# Antibody swaps against an Actinomycetes integrase

The target is an integrase from Actinomycetes: MREDAMTGRPQGMSREDLLTLPVAVDLETGNRALGLGRSKGYALAKRGQYPCKVLRLGNAYRVVTADLLELLGLAA

The starting antibody Fv, with heavy (HC) and light (LC) chains each numbered sequentially: VH: QITLKESGPTLVKPTQTLTLTCTFSGFSVDEPGKTPSWIRQPPGKALEWLALISGKDIKQNNPSLKSRLTVTKDTSKNQVVLTMTNMDPVDTATYYCARSENGWVFDYWGQGTLVTVSS VL: DIQMTQSPSSLSTSVGDRVTITCRASQGISSYLAWYQQKPGKAPKLLIYEASKLQSGVASRFSGSGSGTDFTFTISSLQPEDVATYFCQQDNDLPLTFGQGTKLEIK

Co-folded model of the target and the binder:
């Protein structure tokens, strides 16, 4: 969620936030990190076209944090 | 021997659209972890980050300019293109393309191109 | 947006002197701060990243320290070729933001 009008905080996820994520995250977190809307992110995941590696566990999707960081140019 | 070179007009009238091209040599714009960016510097003022484009065409634009900015990648020409609409004299600046590799700090820069916006 | 405030805005000192420039972030940025050198008519050159890590090919007289909101850039012994403007940049948050710069001159 955006809070910049109230607190002046940056929108989205900081590098510090991204580097402290667990090894896998839910789709909502992956969408926020990549700037994807909920509908678009879900559609891409369902079609196997998400920009980074996604694990399908039944009806749930998990985004692999290491691949997310690499995609964002933050792998170290 | 990595080089980046900006090309495009140096004089633009208010309300016109600016299109700048950055041509890369010595690496591919498709290389994983390489993040092309656009940054500008008004005369005598601080640098302002405009946008970056990373792998799989993930784009991040400065929100202060987001409705005016489009960044695209042309891998066949090894180029990144900045389009900025509704130019105003306050947009007069030297425009740089740059590259980051680890994190969002810029280890290679083009020479820059001065774009003047005047009537 | 995170504001980066540099101090001083300009500095005049002698060859061989120790130079100290500070940068303050309006919010915590961990250690994600870089320092650049820019000479007139030229693009910036990256000197320091992640607050204290020296970029490859950069002279060892340049160093950086700090975390959180307060950061320091140091030239241990000023050389004539170090006349330039120096900028900090945070890379913790988007949009990426830069300090206004410190113009360094030799007396």
């Amino acid at each position: 969620m955006r809070e910049d009008a109230m607190t002046g905080r940056p929108q989205g996820m900081s590098r510090e936030d991204l580097l402290t994520l667990p090894v896998a995250v839910d789709l909502e977190t992956g969408n926020r990190a990549l700037g994807l809307g909920r509908s678009k992110g879900y559609a891409l995941a369902k079609r196997g076209q998400y920009p980074c590696k996604v694990l399908r566990l039944g009806n749930a999707y998990r985004v692999v944090t290491a691949d997310l960081l690499e995609l964002l140019g933050l792998a170290a | 021997q990595i080089t980046l070179k900006e090309s495009g007009p140096t004089l633009v009238k208010p309300t016109q659209t600016l299109t700048l091209t950055c041509t890369f040599s010595g690496f591919s714009v498709d290389e994983p972890g390489k993040t092309p960016s656009w940054i500008r510097q008004p005369p005598g003022k601080a640098l302002e980050w405009l946008a970056l484009i990373s792998g799989k065409d993930i784009k991040q634009n400065n929100p202060s300019l987001k409705s005016r900015l489009t960044v695209t990648k042309d891998t066949s020409k090894n180029q990144v293109v900045l389009t900025m609409t509704n130019m105003d004299p306050v947009d007069t600046a030297t425009y740089y393309c740059a590259r980051s590799e680890n994190g969002w700090v810029f280890d290679y820069w083009g020479q820059g191109t001065l774009v003047t916006v005047s009537s | 947006d995170i504001q980066m405030t540099q101090s001083p805005s300009s500095l005049s000192t002698s060859v061989g002197d120790r130079v100290t420039i500070t940068c303050r972030a309006s919010q915590g940025i961990s250690s994600y701060l870089a320092w650049y050198q820019q000479k007139p008519g030229k693009a910036p050159k990256l000197l320091i990243y992640e607050a204290s890590k020296l970029q490859s090919g950069v002279a060892s007289r340049f160093s950086g320290s700090g975390s959180g909101t307060d950061f320091t850039f140091t030239i241990s012994s000023l050389q004539p070729e170090d006349v330039a403007t120096y900028f900090c940049q945070q890379d913790n948050d988007l949009p990426l933001t830069f300090g206004q710069g410190t113009k360094l001159e030799i007396k």

All structures and outcomes here are computed predictions, not laboratory measurements.

## Candidate 1

The LC takes two swaps, S to N at position 30 and Y to H at position 32. S30 grazes target E16, while Y32 rests against target R15, E16 and L19.

By the score, the pair is far inferior to the start, which remains the baseline. No reliable pose emerges. Histidine may cover this patch poorly, but neither swap is tested alone.

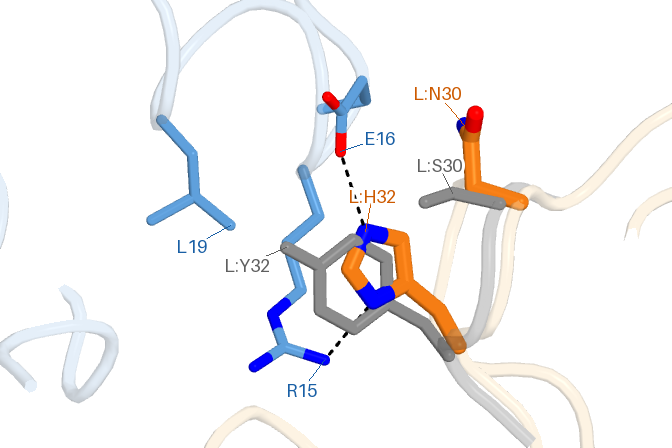
LC S to N at position 30 and Y to H at position 32, with old side chains gray, new ones orange and target R15, E16 and L19 blue. These views use one predicted model apiece and draw its polar contacts as dashes; only those that persist from model to model count as bonds in the text.

## Candidate 2

The HC changes I to L at position 58 and W to L at position 104. I58 touches target P51 and L71. W104 hydrogen-bonds to the target's L72 backbone and leans on its L74.

This candidate is far inferior and cannot be placed with confidence. Leucine lacks tryptophan's broad ring and side-chain hydrogen-bond donor, a plausible cost, though position 58 may contribute.

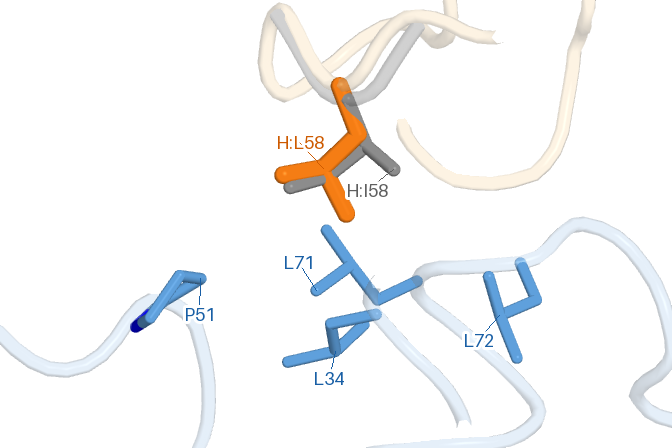
HC I to L at position 58, overlaid on the baseline pose near target L34, P51, L71 and L72.

## Candidate 3

Here G to Q at HC position 55 accompanies D to N at LC position 91. G55 brushes target L71, and D91 forms a salt bridge with target R15.

The result is inferior by the score, and its pose is uncertain. Removing the charge opposite the arginine is one likely cause.

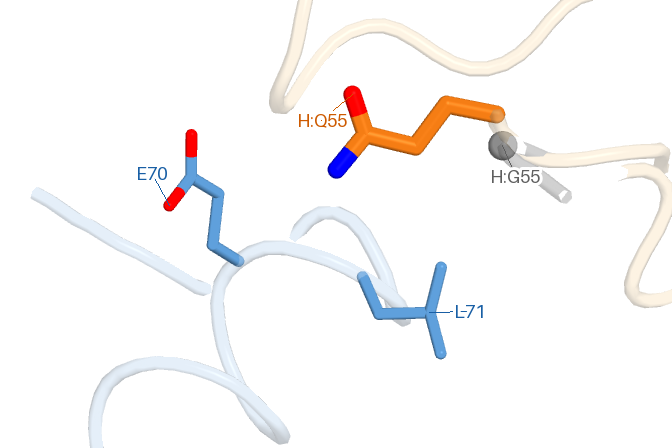
HC G to Q at position 55, beside target E70 and L71.

## Candidate 4

The swaps are W to Q at HC position 104 and N to L at LC position 92. W104 engages target L72 and L74, while N92 hydrogen-bonds to the backbone of target R15 and E16.

The score rates this far inferior, with no dependable pose. Losing the tryptophan ring is again a suspect, though its effect is not isolated.

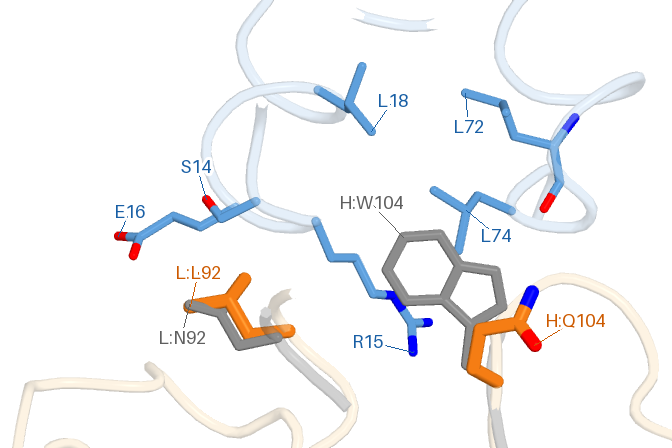
HC W to Q at position 104 and LC N to L at position 92, overlaid on the baseline pose near target R15, E16, L72 and L74.

## Candidate 5

The HC takes K to R at position 56 and I to F at position 58. Both old residues lie against target L71, and I58 also meets target P51.

Far superior by the score, this becomes the baseline. R56 makes salt bridges with target D67 and E70, hydrogen-bonds to the target's P51 backbone and lies along its E70 and L71. F58 contacts target L34, L71 and L72. Arginine's several donors probably suit the acidic patch, and the phenyl ring the leucine cluster, but the credit cannot be divided.

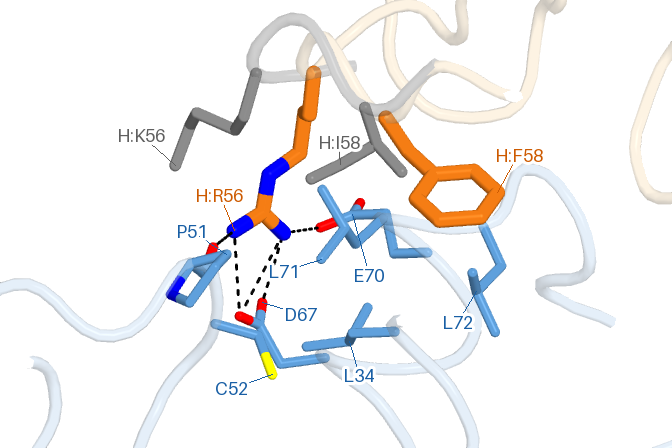
HC K to R at position 56 and I to F at position 58, with the old binder overlaid on the new pose near target L34, D67, E70 and L71.

## Candidate 6

A single LC swap, Y to E at position 32, replaces the ring covering target R15, E16 and L19.

It proves far inferior, leaving no trustworthy pose. Glutamate's charge may be unwelcome beside the target's acidic E16 and nonpolar L19.

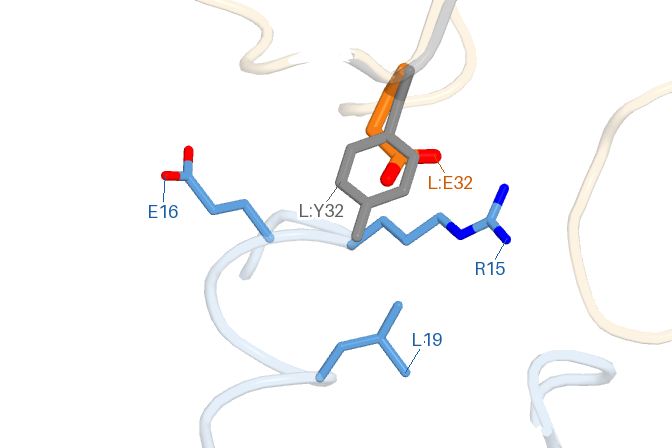
LC Y to E at position 32, overlaid on the baseline pose near target R15, E16 and L19.

## Candidate 7

The HC changes R to F at position 56 and G to P at position 103. R56 pairs with target D67 and E70, and G103 shares a backbone hydrogen bond with target G73.

By the score the pair is far inferior, and its placement is unresolved. Either swap could be responsible, since phenylalanine cannot form salt bridges and proline constrains the loop and lacks a backbone NH.

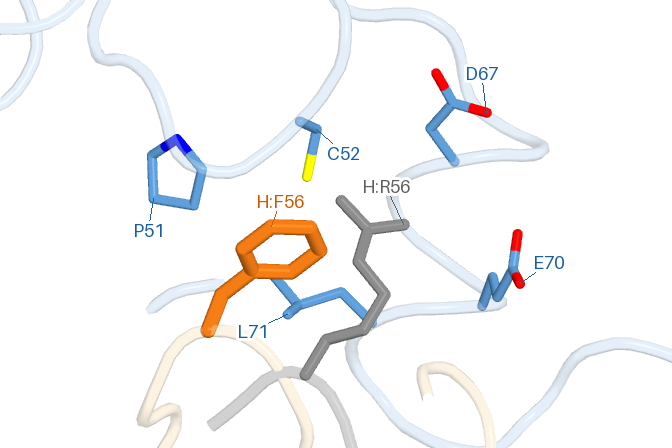
HC R to F at position 56, near target P51, D67, E70 and L71.

## Candidate 8

The swap is S to T at HC position 54, where serine hydrogen-bonds to the backbone of target L71.

Threonine is superior and joins the baseline. It keeps that bond and adds contact with target L72, suggesting that its extra methyl group supplies useful packing.

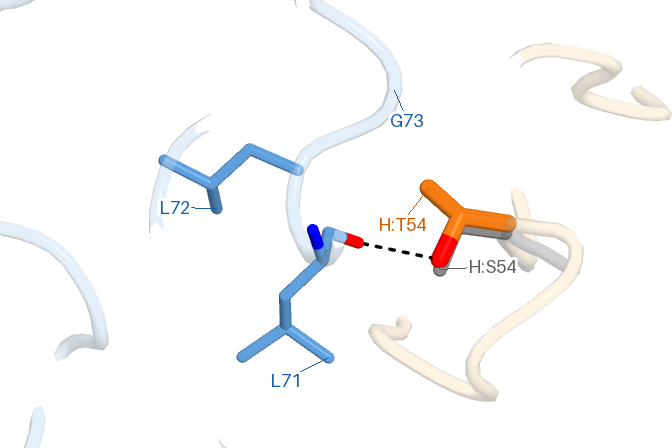
HC S to T at position 54, beside target L71, L72 and G73.

## Candidate 9

Now D to N at LC position 91 comes alone, replacing the salt-bridge partner of target R15.

The score marks it inferior. N91 only skims the arginine. Because asparagine is nearly the same size as aspartate, the lost charge is the likely explanation.

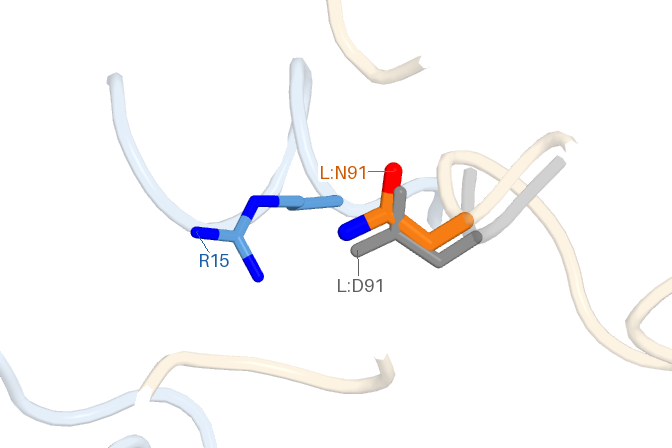
LC D to N at position 91, beside target R15.

## Candidate 10

Swapping Y to F at LC position 32 removes the hydroxyl from the ring lying on target R15, E16 and L19.

The two are about level by the score, so the baseline keeps tyrosine. F32 preserves those contacts, while target R15 gains a salt bridge with LC E50 and a hydrogen bond with the HC N102 backbone. The hydroxyl appears dispensable.

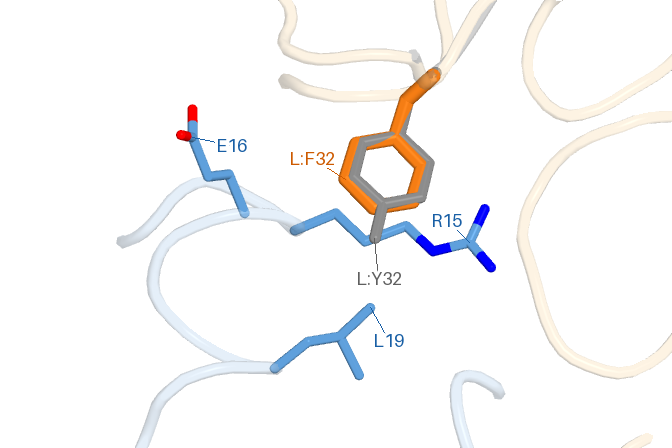
LC Y to F at position 32, near target R15, E16 and L19.

## Candidate 11

The HC takes T to N at position 35 and V to Y at position 105. T35 scarcely reaches target G73, and V105 has no consistent target contact.

This candidate is superior, and both swaps enter the baseline. N35 sits against target G73 and hydrogen-bonds to its backbone, whereas Y105 just grazes target R15. HC T54 now also touches target G73, and HC N102 bonds to the target's A76 backbone. The new amide plausibly suits the exposed main chain, though either swap may drive the gain.

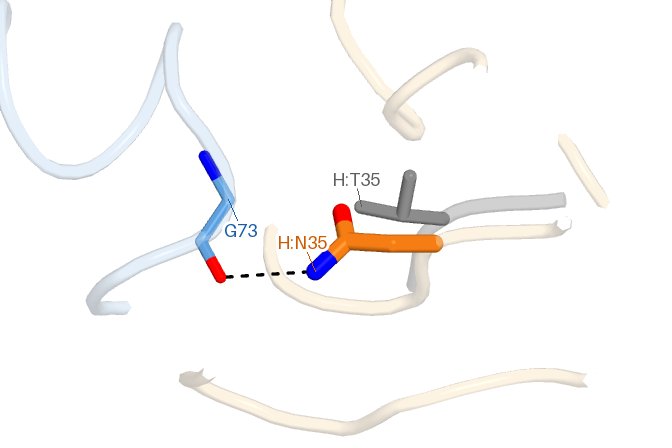
HC T to N at position 35, beside target G73.

## Candidate 12

The LC changes D to I at position 91, the aspartate paired with target R15.

Isoleucine is far inferior by the score. It hardly meets the arginine, and the pose shifts. HC N102 and W104 lose their bonds to the target backbone, and LC S30 leaves target E16. A branched, nonpolar side chain probably suits this charged site even less than asparagine does.

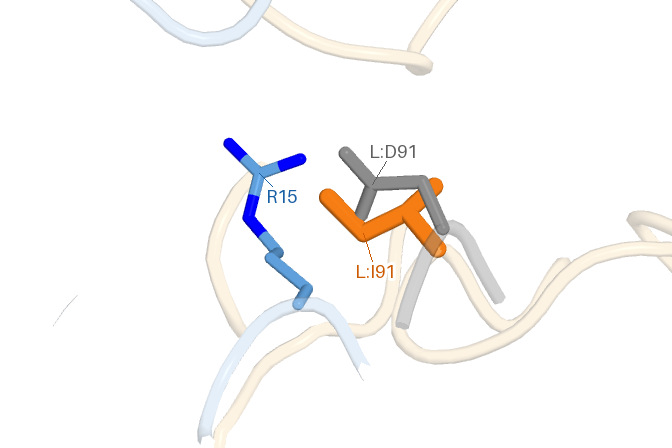
LC D to I at position 91, beside target R15.

## Candidate 13

The swaps are T to G at HC position 54 and Y to G at LC position 32. T54 engages target L71, L72 and G73, while Y32 covers target R15, E16 and L19.

The score is essentially unchanged, and the baseline stands. Both glycines make only faint contact. In a shifted pose, HC G55 bonds to the backbone of target E70 and L71, and HC R56 to that of target D67, while HC P32 and R56 stop packing against target E70. The new bonds may offset the missing side chains.

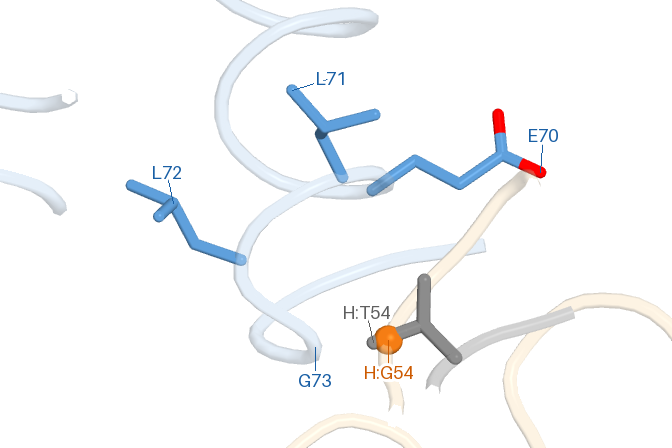
HC T to G at position 54, near target E70, L71, L72 and G73.

## Candidate 14

This pairs F to I at HC position 58 with N to Y at LC position 92. F58 sits on target L34, L71 and L72, and N92 bonds to the backbone of target R15 and E16.

The combination comes out far inferior. I58 retains only target L71. Y92 touches target S14 and keeps the bond to target R15, but not to E16. HC N102 moves its bond from target A76 to A75, and LC S30 loses target E16. Thinner leucine coverage and a looser hold on that glutamate may both matter.

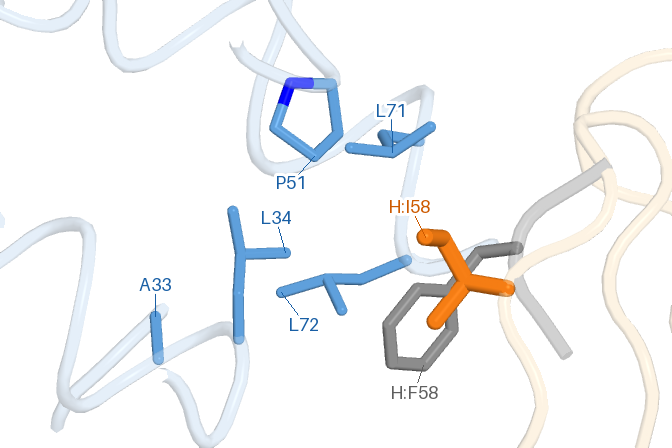
HC F to I at position 58, near target L34, L71 and L72.

## Candidate 15

Here G to V at HC position 103 joins Y to E at LC position 32. G103 bonds backbone to backbone with target G73, and Y32 lies across target R15, E16 and L19.

By the score, this is far inferior. V103 keeps the backbone bond, E32 forms a salt bridge with target R15, and HC W104 also reaches that arginine. However, the tyrosine's packing is gone, as is the bond from HC N102 to target A76. The new salt bridge apparently cannot compensate.

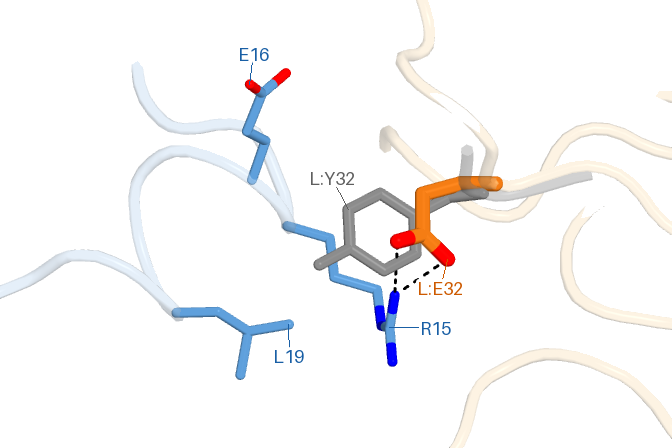
LC Y to E at position 32, near target R15, E16 and L19.

## Candidate 16

The swaps are T to V at HC position 54 and Y to L at LC position 32. T54 bonds to the target's L71 backbone, and Y32 contacts target R15, E16 and L19.

The pair scores as far inferior and yields no convincing pose. Valine keeps threonine's bulk without its hydroxyl, and leucine offers bulk without a flat ring. Unlike the glycines, they may leave no room for another fit, though this is conjecture.

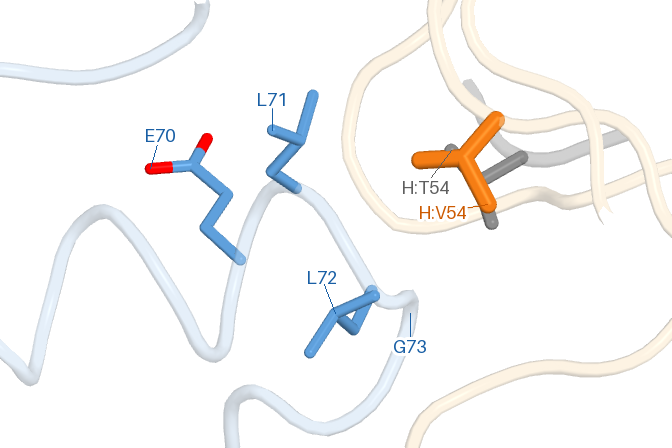
HC T to V at position 54, near target E70, L71, L72 and G73.

## What the target wants

The best design is candidate 11, far superior to the start by the score and with a confidently predicted interface. It carries HC N35, T54, R56, F58 and Y105, with the LC unchanged.

Its sequence: VH: QITLKESGPTLVKPTQTLTLTCTFSGFSVDEPGKNPSWIRQPPGKALEWLALITGRDFKQNNPSLKSRLTVTKDTSKNQVVLTMTNMDPVDTATYYCARSENGWYFDYWGQGTLVTVSS VL: DIQMTQSPSSLSTSVGDRVTITCRASQGISSYLAWYQQKPGKAPKLLIYEASKLQSGVASRFSGSGSGTDFTFTISSLQPEDVATYFCQQDNDLPLTFGQGTKLEIK

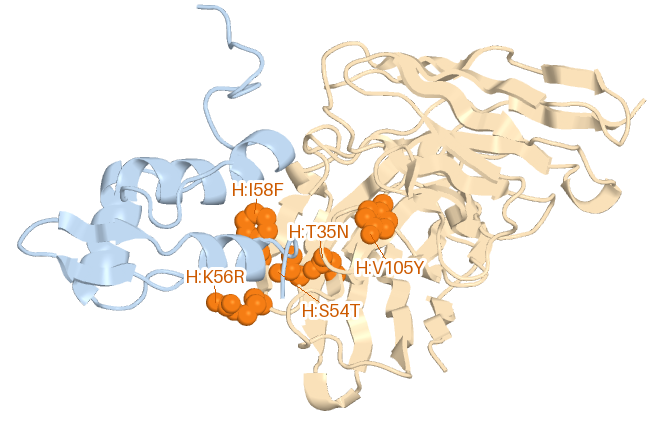
The final complex, with the target pale blue, the binder pale orange and side chains that differ from the start as orange spheres.

On the HC, the predictions favor arginine at position 56 facing target D67 and E70, together with phenylalanine at 58 on target L34, L71 and L72. They also favor hydrogen bonds to the target backbone from L71 to G73, supplied by HC T54, W104, N35 and G103.

On the LC, they favor a negative charge at position 91 opposite target R15, asparagine at 92 along the neighboring backbone, and tyrosine or phenylalanine at 32 over target R15, E16 and L19.

The predictions argue against neutralizing LC D91 or placing glutamate at LC position 32. Replacing HC R56, F58 or W104, or LC N92, also looks costly, although that evidence comes from paired swaps. Glycines at HC 54 and LC 32 are tolerated together in a shifted pose, but bring no predicted gain.